Interviewer: Which surface of the target does the binder cover?

Designer: The target is a methyltransferase type 11 domain-containing protein from Ornithinimicrobiaceae. The 64-residue minibinder lies along an exposed strand edge and covers the helix beside it. All structures and changes in binding here are computed predictions, unconfirmed by measurement.

Interviewer: The target sequence is: MVTDYDAFAQEYDAKARNSPQNTQYDRPALLEMLGDIAGACVLDAGCGSGLYAEELLRRGAEVIAIDGSRRLLDIARDRLGDQVKWRHHDLSEPLEWLPDRSVDHVLMALVIHYLEDPVPTLREIHRVLRDNGTVVLSTHHPASDWRRLGGSYFTDEMYEETWTTGWMMKYRRRPLQTIRLFDFERGGALT

The starting binder is: MDTIIEAIHKDGSVSLLEIFFDDDGNVTRARAERRSRDGREVIVLEIDGDVDDEVIERLARLLR

Structure prediction before any mutation:
Amino acid sequence: MVTDYDAFAQEYDAKARNSPQNTQYDRPALLEMLGDIAGACVLDAGCGSGLYAEELLRRGAEVIAIDGSRRLLDIARDRLGDQVKWRHHDLSEPLEWLPDRSVDHVLMALVIHYLEDPVPTLREIHRVLRDNGTVVLSTHHPASDWRRLGGSYFTDEMYEETWTTGWMMKYRRRPLQTIRLFDFERGGALT
Amino acid sequence: MDTIIEAIHKDGSVSLLEIFFDDDGNVTRARAERRSRDGREVIVLEIDGDVDDEVIERLARLLR
Repeated sequence: MVTDYDAFAQEYDAKARNSPQNTQYDRPALLEMLGDIAGACVLDAGCGSGLYAEELLRRGAEVIAIDGSRRLLDIARDRLGDQVKWRHHDLSEPLEWLPDRSVDHVLMALVIHYLEDPVPTLREIHRVLRDNGTVVLSTHHPASDWRRLGGSYFTDEMYEETWTTGWMMKYRRRPLQTIRLFDFERGGALT
Repeated sequence: MDTIIEAIHKDGSVSLLEIFFDDDGNVTRARAERRSRDGREVIVLEIDGDVDDEVIERLARLLR
């Protein structure tokens, strides 16, 4: 059974990923930063309803797509079929089913702010990523969190809000410097 | 809602794209940064004003 947190977080993430801002600016920019992926193996970590996976497939990538919401995966699979390798997976858990150095690129769009601690997740991403590979992620700018939610620009906390549907949304607000201090080559945060 | 897109390359270099929006969803500022692993090579480009999606995609392409 999908918990209230999982269902609410997935619906919020899907809404943000489908916004005009996402469609016109964020998604095209992220895909451009990922580069030429024809023939590459790409992990779409937190794929939601498959909007990035669809573009990756169209660009000739072999796509592995994972999400913690079975509802979103069903929507994505119904639309895109089995050319994408879909898997239900909680990103806070190890990617035990993926070997070391098994993917060329990892995409993690609008996911990292839902993780209480992103370091284990990023360490697993580093493990599965081949040499010369890239991870591209996106998240909300801390300045926007301050404008929308109030509080300090430097806040690093779990935050909850209730939508008009009664669902409670949880995510981690993080300062920009916390996000930018990850030392990917060594598989951990800089000290 | 303003957005950060970050590319982290396995060689340790980092690319960052920041996109800032007004309340109507128009881009008001964009900042592109590429930093080598040792921090000795840093490229920063910032564009203020009315920025469309073609400009944003060109910035992103520079950050590959």

What happens in the trial of D2→R?

Designer: Binder D2, in the opening loop, hydrogen-bonds to target H141 and S144 and forms a salt bridge with R147. The substitution ranks worse, so the starting binder remains the working design. Arginine still bonds to H141 but loses S144 and R147, probably because a positive side chain suits that neighborhood poorly.

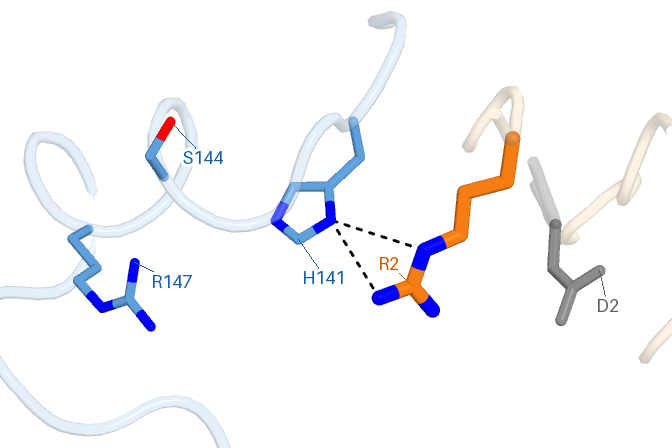
D2→R near target H141, S144 and R147, with the old side chain gray, the new one orange and target residues blue. In every panel, a dashed line is a polar contact in that particular model; only those that persist from model to model count as bonds in the text.

Interviewer: What about A60→E?

Designer: A60, on the binder's helix, rests against target A29. This variant scores far below the working design. Glutamate reaches target E32, while binder I5, L17 and E57 lose contacts with the target helix. The likely cause is a larger, charged group forced into a tight spot beside another acid.

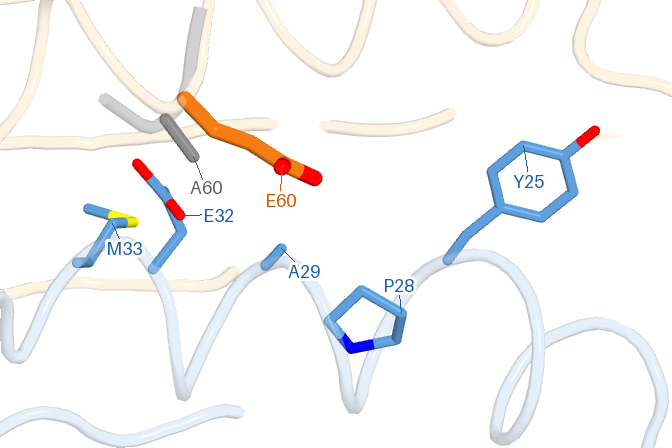
A60→E with target Y25, P28, A29, E32 and M33.

Interviewer: And A7→K?

Designer: A7, on the binder's first strand, only grazes target M33 and T134 through V136. Predicted binding is stronger, and this becomes the working design. Lysine lies against M33, T134 and V136 and hydrogen-bonds to the M33 backbone. Its long carbon chain seems to fill space that alanine leaves empty, while its tip finds a polar partner.

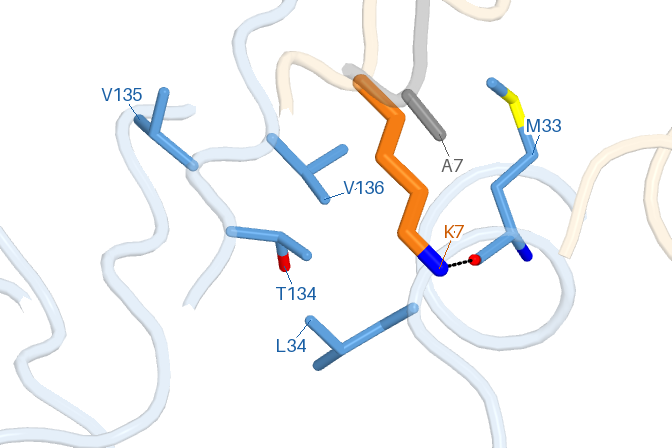
A7→K with target M33, L34, T134, V135 and V136.

Interviewer: How does E46→D fare?

Designer: E46, on the binder's fourth strand, has no stable contact with the target. The score is about level, so E46 stays. The pose shifts, but the shorter acid finds no partner either.

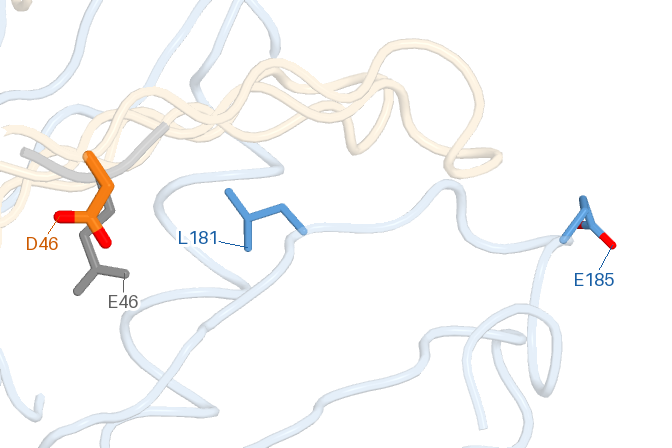
E46→D with target L181 and E185.

Interviewer: What comes of E33→R + V44→N?

Designer: In the working design, neither binder E33 on the third strand nor V44 on the fourth touches the target consistently. The pair is superior by the score and is carried forward. In a shifted pose, R33 lies against target W146 and binder I4 reaches P142, while N44 makes no lasting contact. Arginine can pair favorably with an aromatic ring, but neither substitution is tested alone, so the credit cannot be divided.

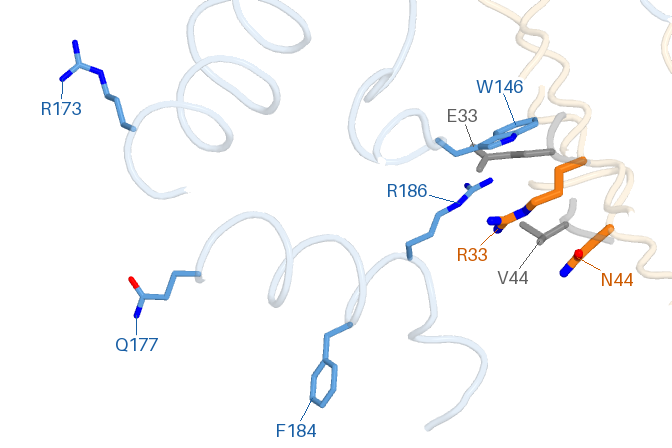
E33→R + V44→N with target W146, R173, Q177, F184 and R186.

Interviewer: What does E57→L do?

Designer: E57, on the binder's helix, touches target P28. The ranking hardly moves, and E57 is retained. Leucine contacts both P28 and E32, so the added hydrophobic surface apparently earns little here.

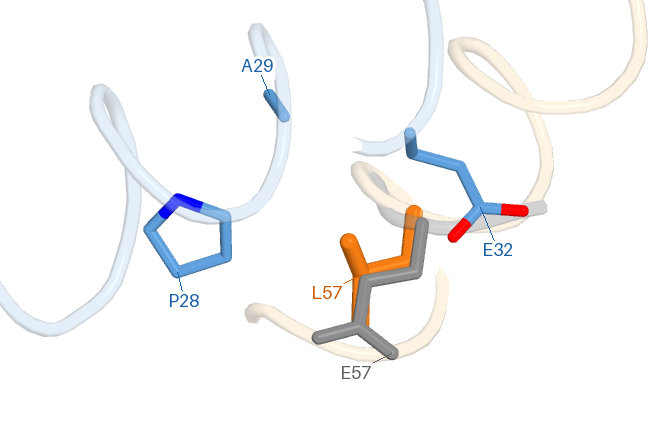
E57→L with target P28, A29 and E32.

Interviewer: And R64→Q?

Designer: The binder's terminal R64 forms a salt bridge with target E32, bonds to its backbone and touches M33 and G35. Predicted binding is essentially unchanged, and arginine stays. Glutamine keeps the backbone bond and trades the salt bridge for a hydrogen bond, suggesting that the charge is dispensable.

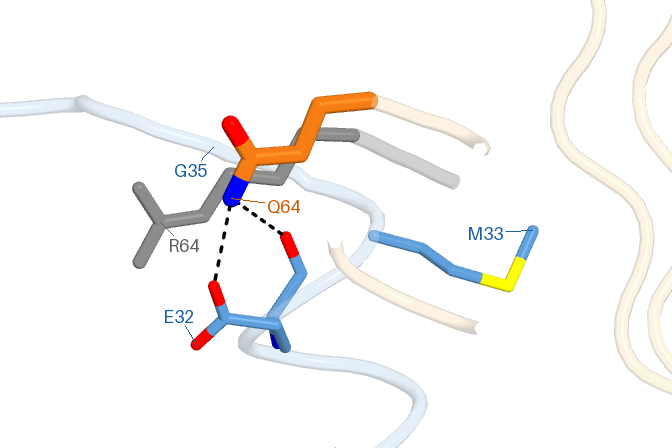
R64→Q with target E32, M33 and G35.

Interviewer: How about R35→K?

Designer: R35, on the binder's third strand, leans on target W146. The variant scores about the same and is not adopted. The pose moves, and lysine leaves W146 and merely brushes L176, so this particular contact with the ring seems optional.

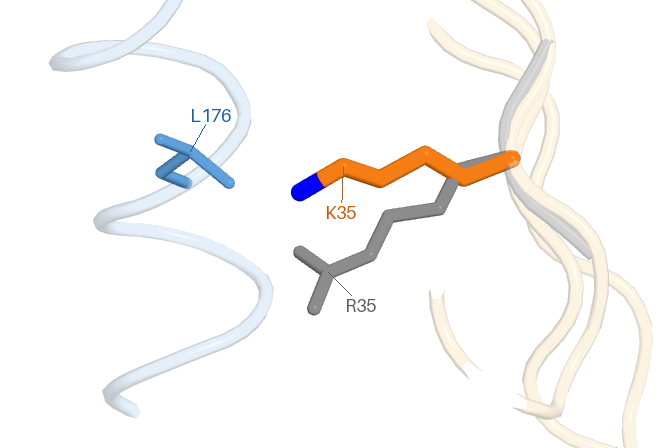
R35→K near target L176, with the old binder laid onto the new pose.

Interviewer: What follows from L17→V?

Designer: L17, on the binder's second strand, sits against target M33. Valine is inferior by the score and is dropped. It still touches M33, but the pose shifts, binder I56 loses target Y25, and binder E57 approaches the like-charged E32. A shorter side chain may support the fit against the target helix less well.

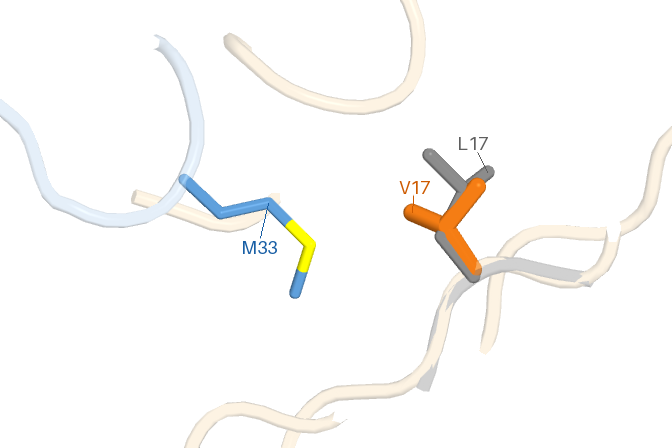
L17→V near target M33, with the old binder laid onto the new pose.

Interviewer: And D11→N?

Designer: D11, in a binder loop, has only a glancing contact with target S152. The result is a near tie, leaving the working design as it is. Asparagine just skims D131 and E185 in a shifted pose, so the charge here appears to matter little.

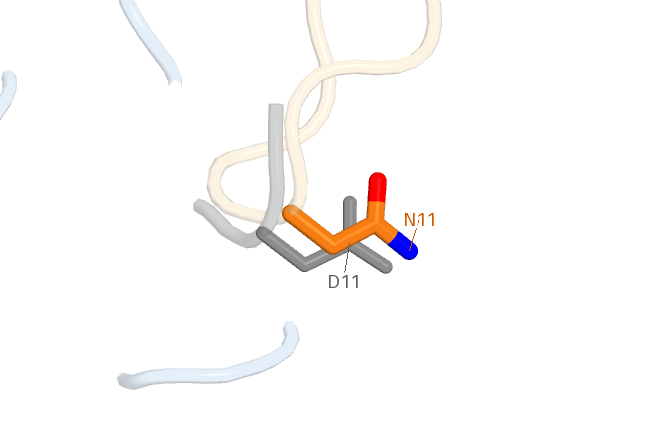
D11→N, with no target residue close enough to be drawn.

Interviewer: What happens with K7→W + E18→W?

Designer: Binder K7 bonds to the target M33 backbone and touches M33, T134 and V136, while E18, on the second strand, scarcely reaches S144. The pair ranks far worse and is discarded. W7 touches the same residues and bonds to T134, but the M33 backbone bond disappears and the pose shifts. W18 has no stable target contact. That lost bond or the added bulk could be responsible, but the blame cannot be assigned to either substitution alone.

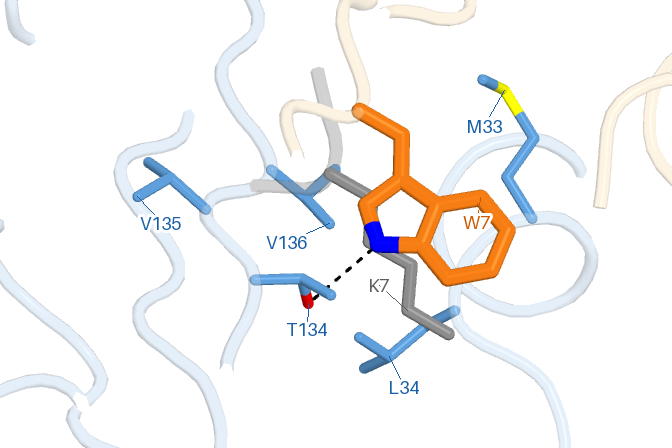
K7→W with target M33, L34, T134, V135 and V136.

Interviewer: How does V51→L compare?

Designer: V51, in a binder loop, sits at the fringe of target Y25. The score is much the same, so valine remains. Leucine is equally peripheral, and its extra carbon builds no firm contact.

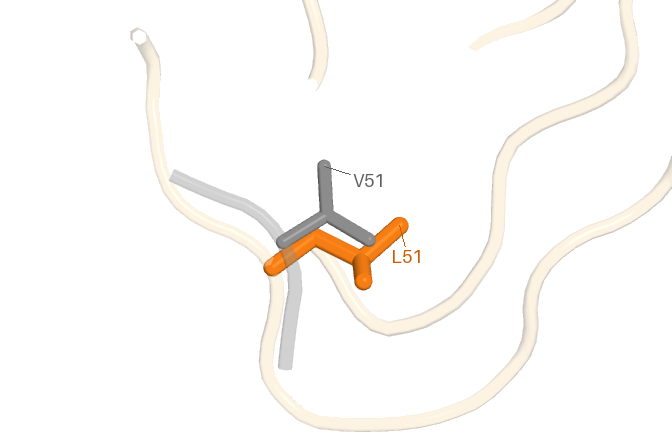
V51→L, with no target residue close enough to be drawn.

Interviewer: And L45→I + R64→Q?

Designer: Binder L45, on the fourth strand, has no regular target partner, while R64 holds E32 and touches M33 and G35. Together they rank about even with the working design and are not kept. I45 also stays out of the interface, and Q64 again hydrogen-bonds to E32, consistent with its behavior alone.

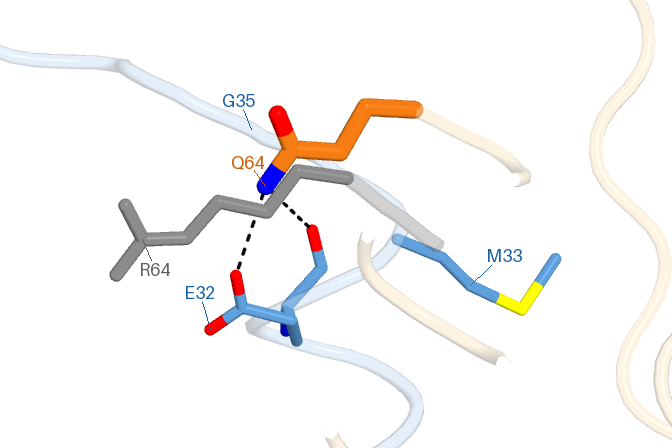
R64→Q with target E32, M33 and G35.

Interviewer: What about L17→F?

Designer: The starting point is again binder L17 against target M33. Predicted binding holds about steady, and leucine stays. Phenylalanine touches A29 as well, though binder A60 and R61 lose some contact with E32. Taken with valine, this suggests the site needs at least leucine's reach but does not reward more bulk.

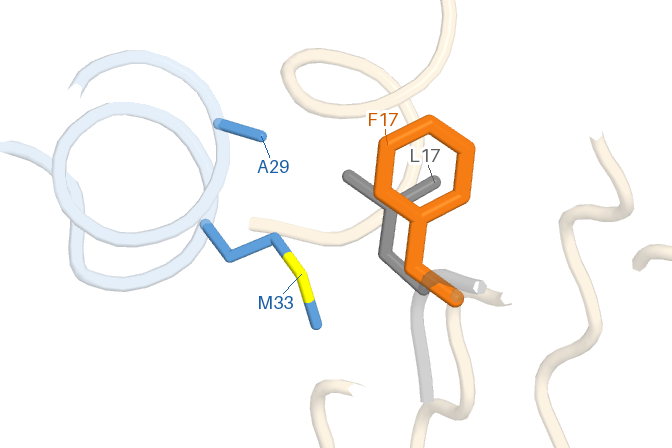
L17→F with target A29 and M33.

Interviewer: What does E6→L + R61→P give?

Designer: Binder E6, on the first strand, pairs its backbone with target L137 and hydrogen-bonds to Y153. R61, on the helix, forms a salt bridge with E32. The pair scores below the working design and is set aside. L6 keeps the backbone pairing but loses Y153, P61 loses the salt bridge, and binder D53 leaves Q24 and Y25. Proline may also distort the helix, though the two substitutions' effects cannot be separated.

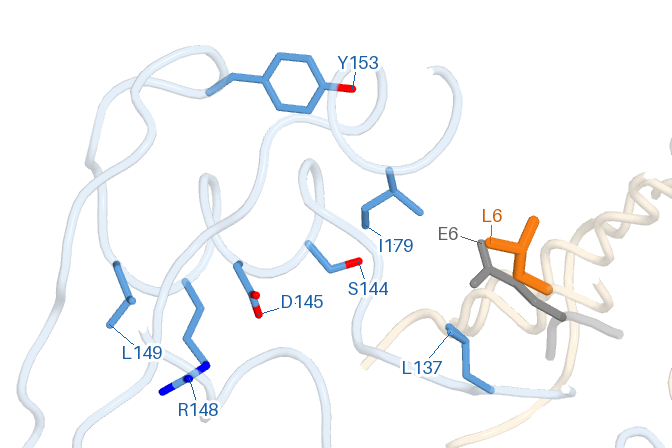
E6→L with target L137, S144, D145, R148, L149, Y153 and I179.

Interviewer: And I4→T?

Designer: Binder I4 pairs its backbone with target T139 and lies against H141, P142 and S144. The ranking is about equal, so I4 is retained. Threonine preserves the pairing and exchanges the side-chain packing for a hydrogen bond to H141, which may compensate.

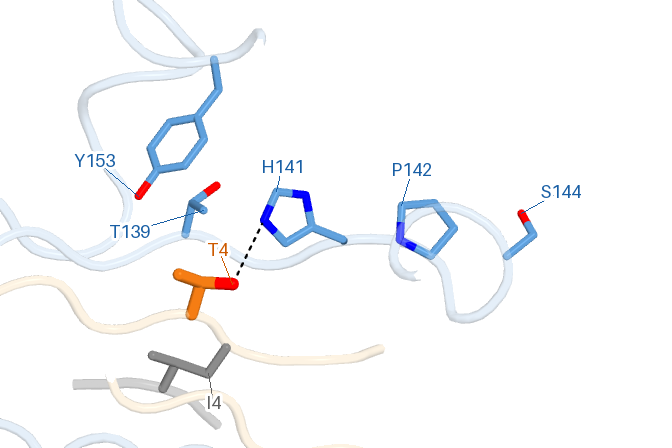
I4→T with target T139, H141, P142, S144 and Y153.

Interviewer: How does S15→A turn out?

Designer: S15, on the binder's second strand, lightly brushes target M33 and W146. There is little difference by the score, and serine stays. Alanine remains marginal near M33, so the hydroxyl probably contributes little. Binder E6 gains a salt bridge with target R180, without evident benefit.

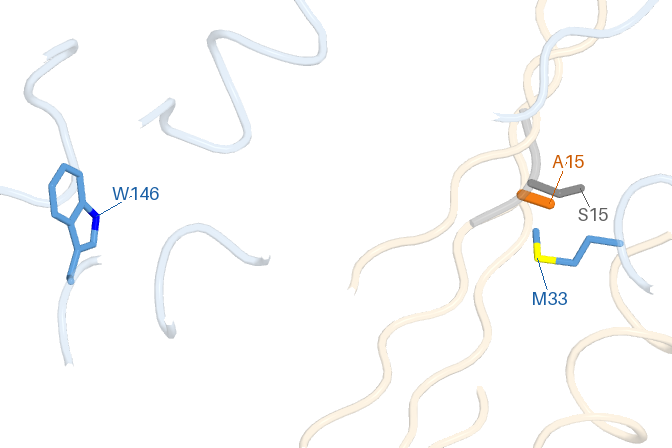
S15→A with target M33 and W146.

Interviewer: And D2→S + R64→Q?

Designer: In this working design, binder D2 only skirts target T139, H140 and H141, while R64 still holds E32. The pair scores about level and is not adopted. S2 pairs its backbone with H141 and Q64 bonds to E32, but binder M1 and T3 lose their bonds to Q21. These gains and losses may offset each other.

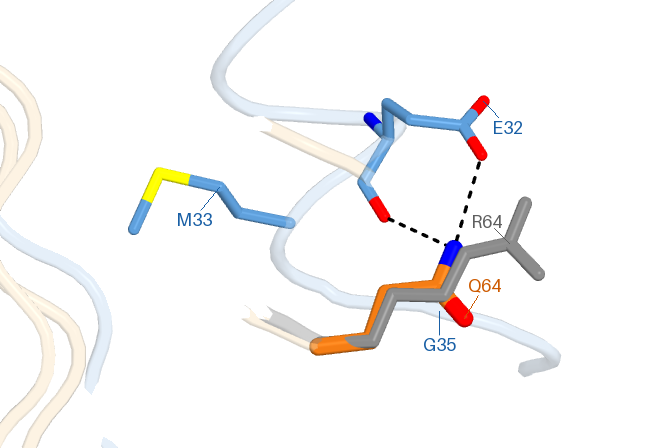
R64→Q near target E32, M33 and G35, with the old binder laid onto the new pose.

Interviewer: Which design is best overall?

Designer: The one carrying A7→K + E33→R + V44→N, which ranks better than the start and has a confidently predicted interface.

Its sequence is: MDTIIEKIHKDGSVSLLEIFFDDDGNVTRARARRRSRDGREVINLEIDGDVDDEVIERLARLLR

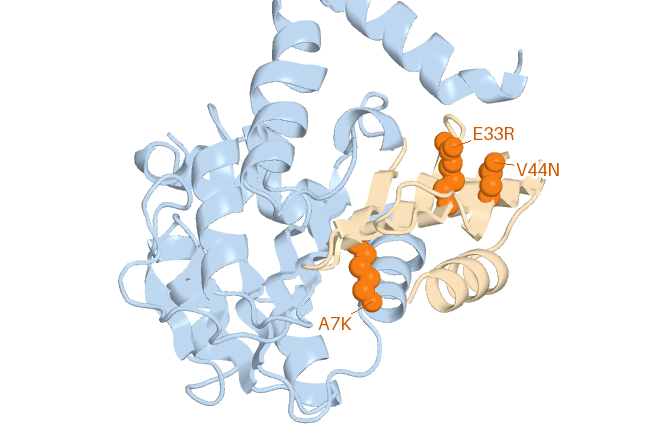
The whole final complex, with the target pale blue, the binder pale orange and side chains that differ from the start as orange spheres.

Interviewer: What does this target want from a binder?

Designer: The predictions favor a strand that extends the target's sheet, with binder I4, E6, I8 and K10 pairing through their backbones with target T139, L137, V135 and G133. At position 7 they favor lysine, long enough to cover M33, T134 and V136 and able to bond to the M33 backbone.

Against the target helix, the model places hydrophobic binder I5, L17 and L63 on M33, and F21, V27 and I56 on Y25. Position 17 suits leucine or phenylalanine, and position 60 prefers alanine to glutamate. Binder R61 and R64 meet target E32, though glutamine serves equally at 64. R33 against target W146 is favored as tested, together with N44.

The predictions argue against arginine at 2, valine at 17 and especially an acid at 60. They also disfavor tryptophans at 7 and 18 together, and leucine at 6 combined with proline at 61. Conservative substitutions at the margins of the interface make little predicted difference.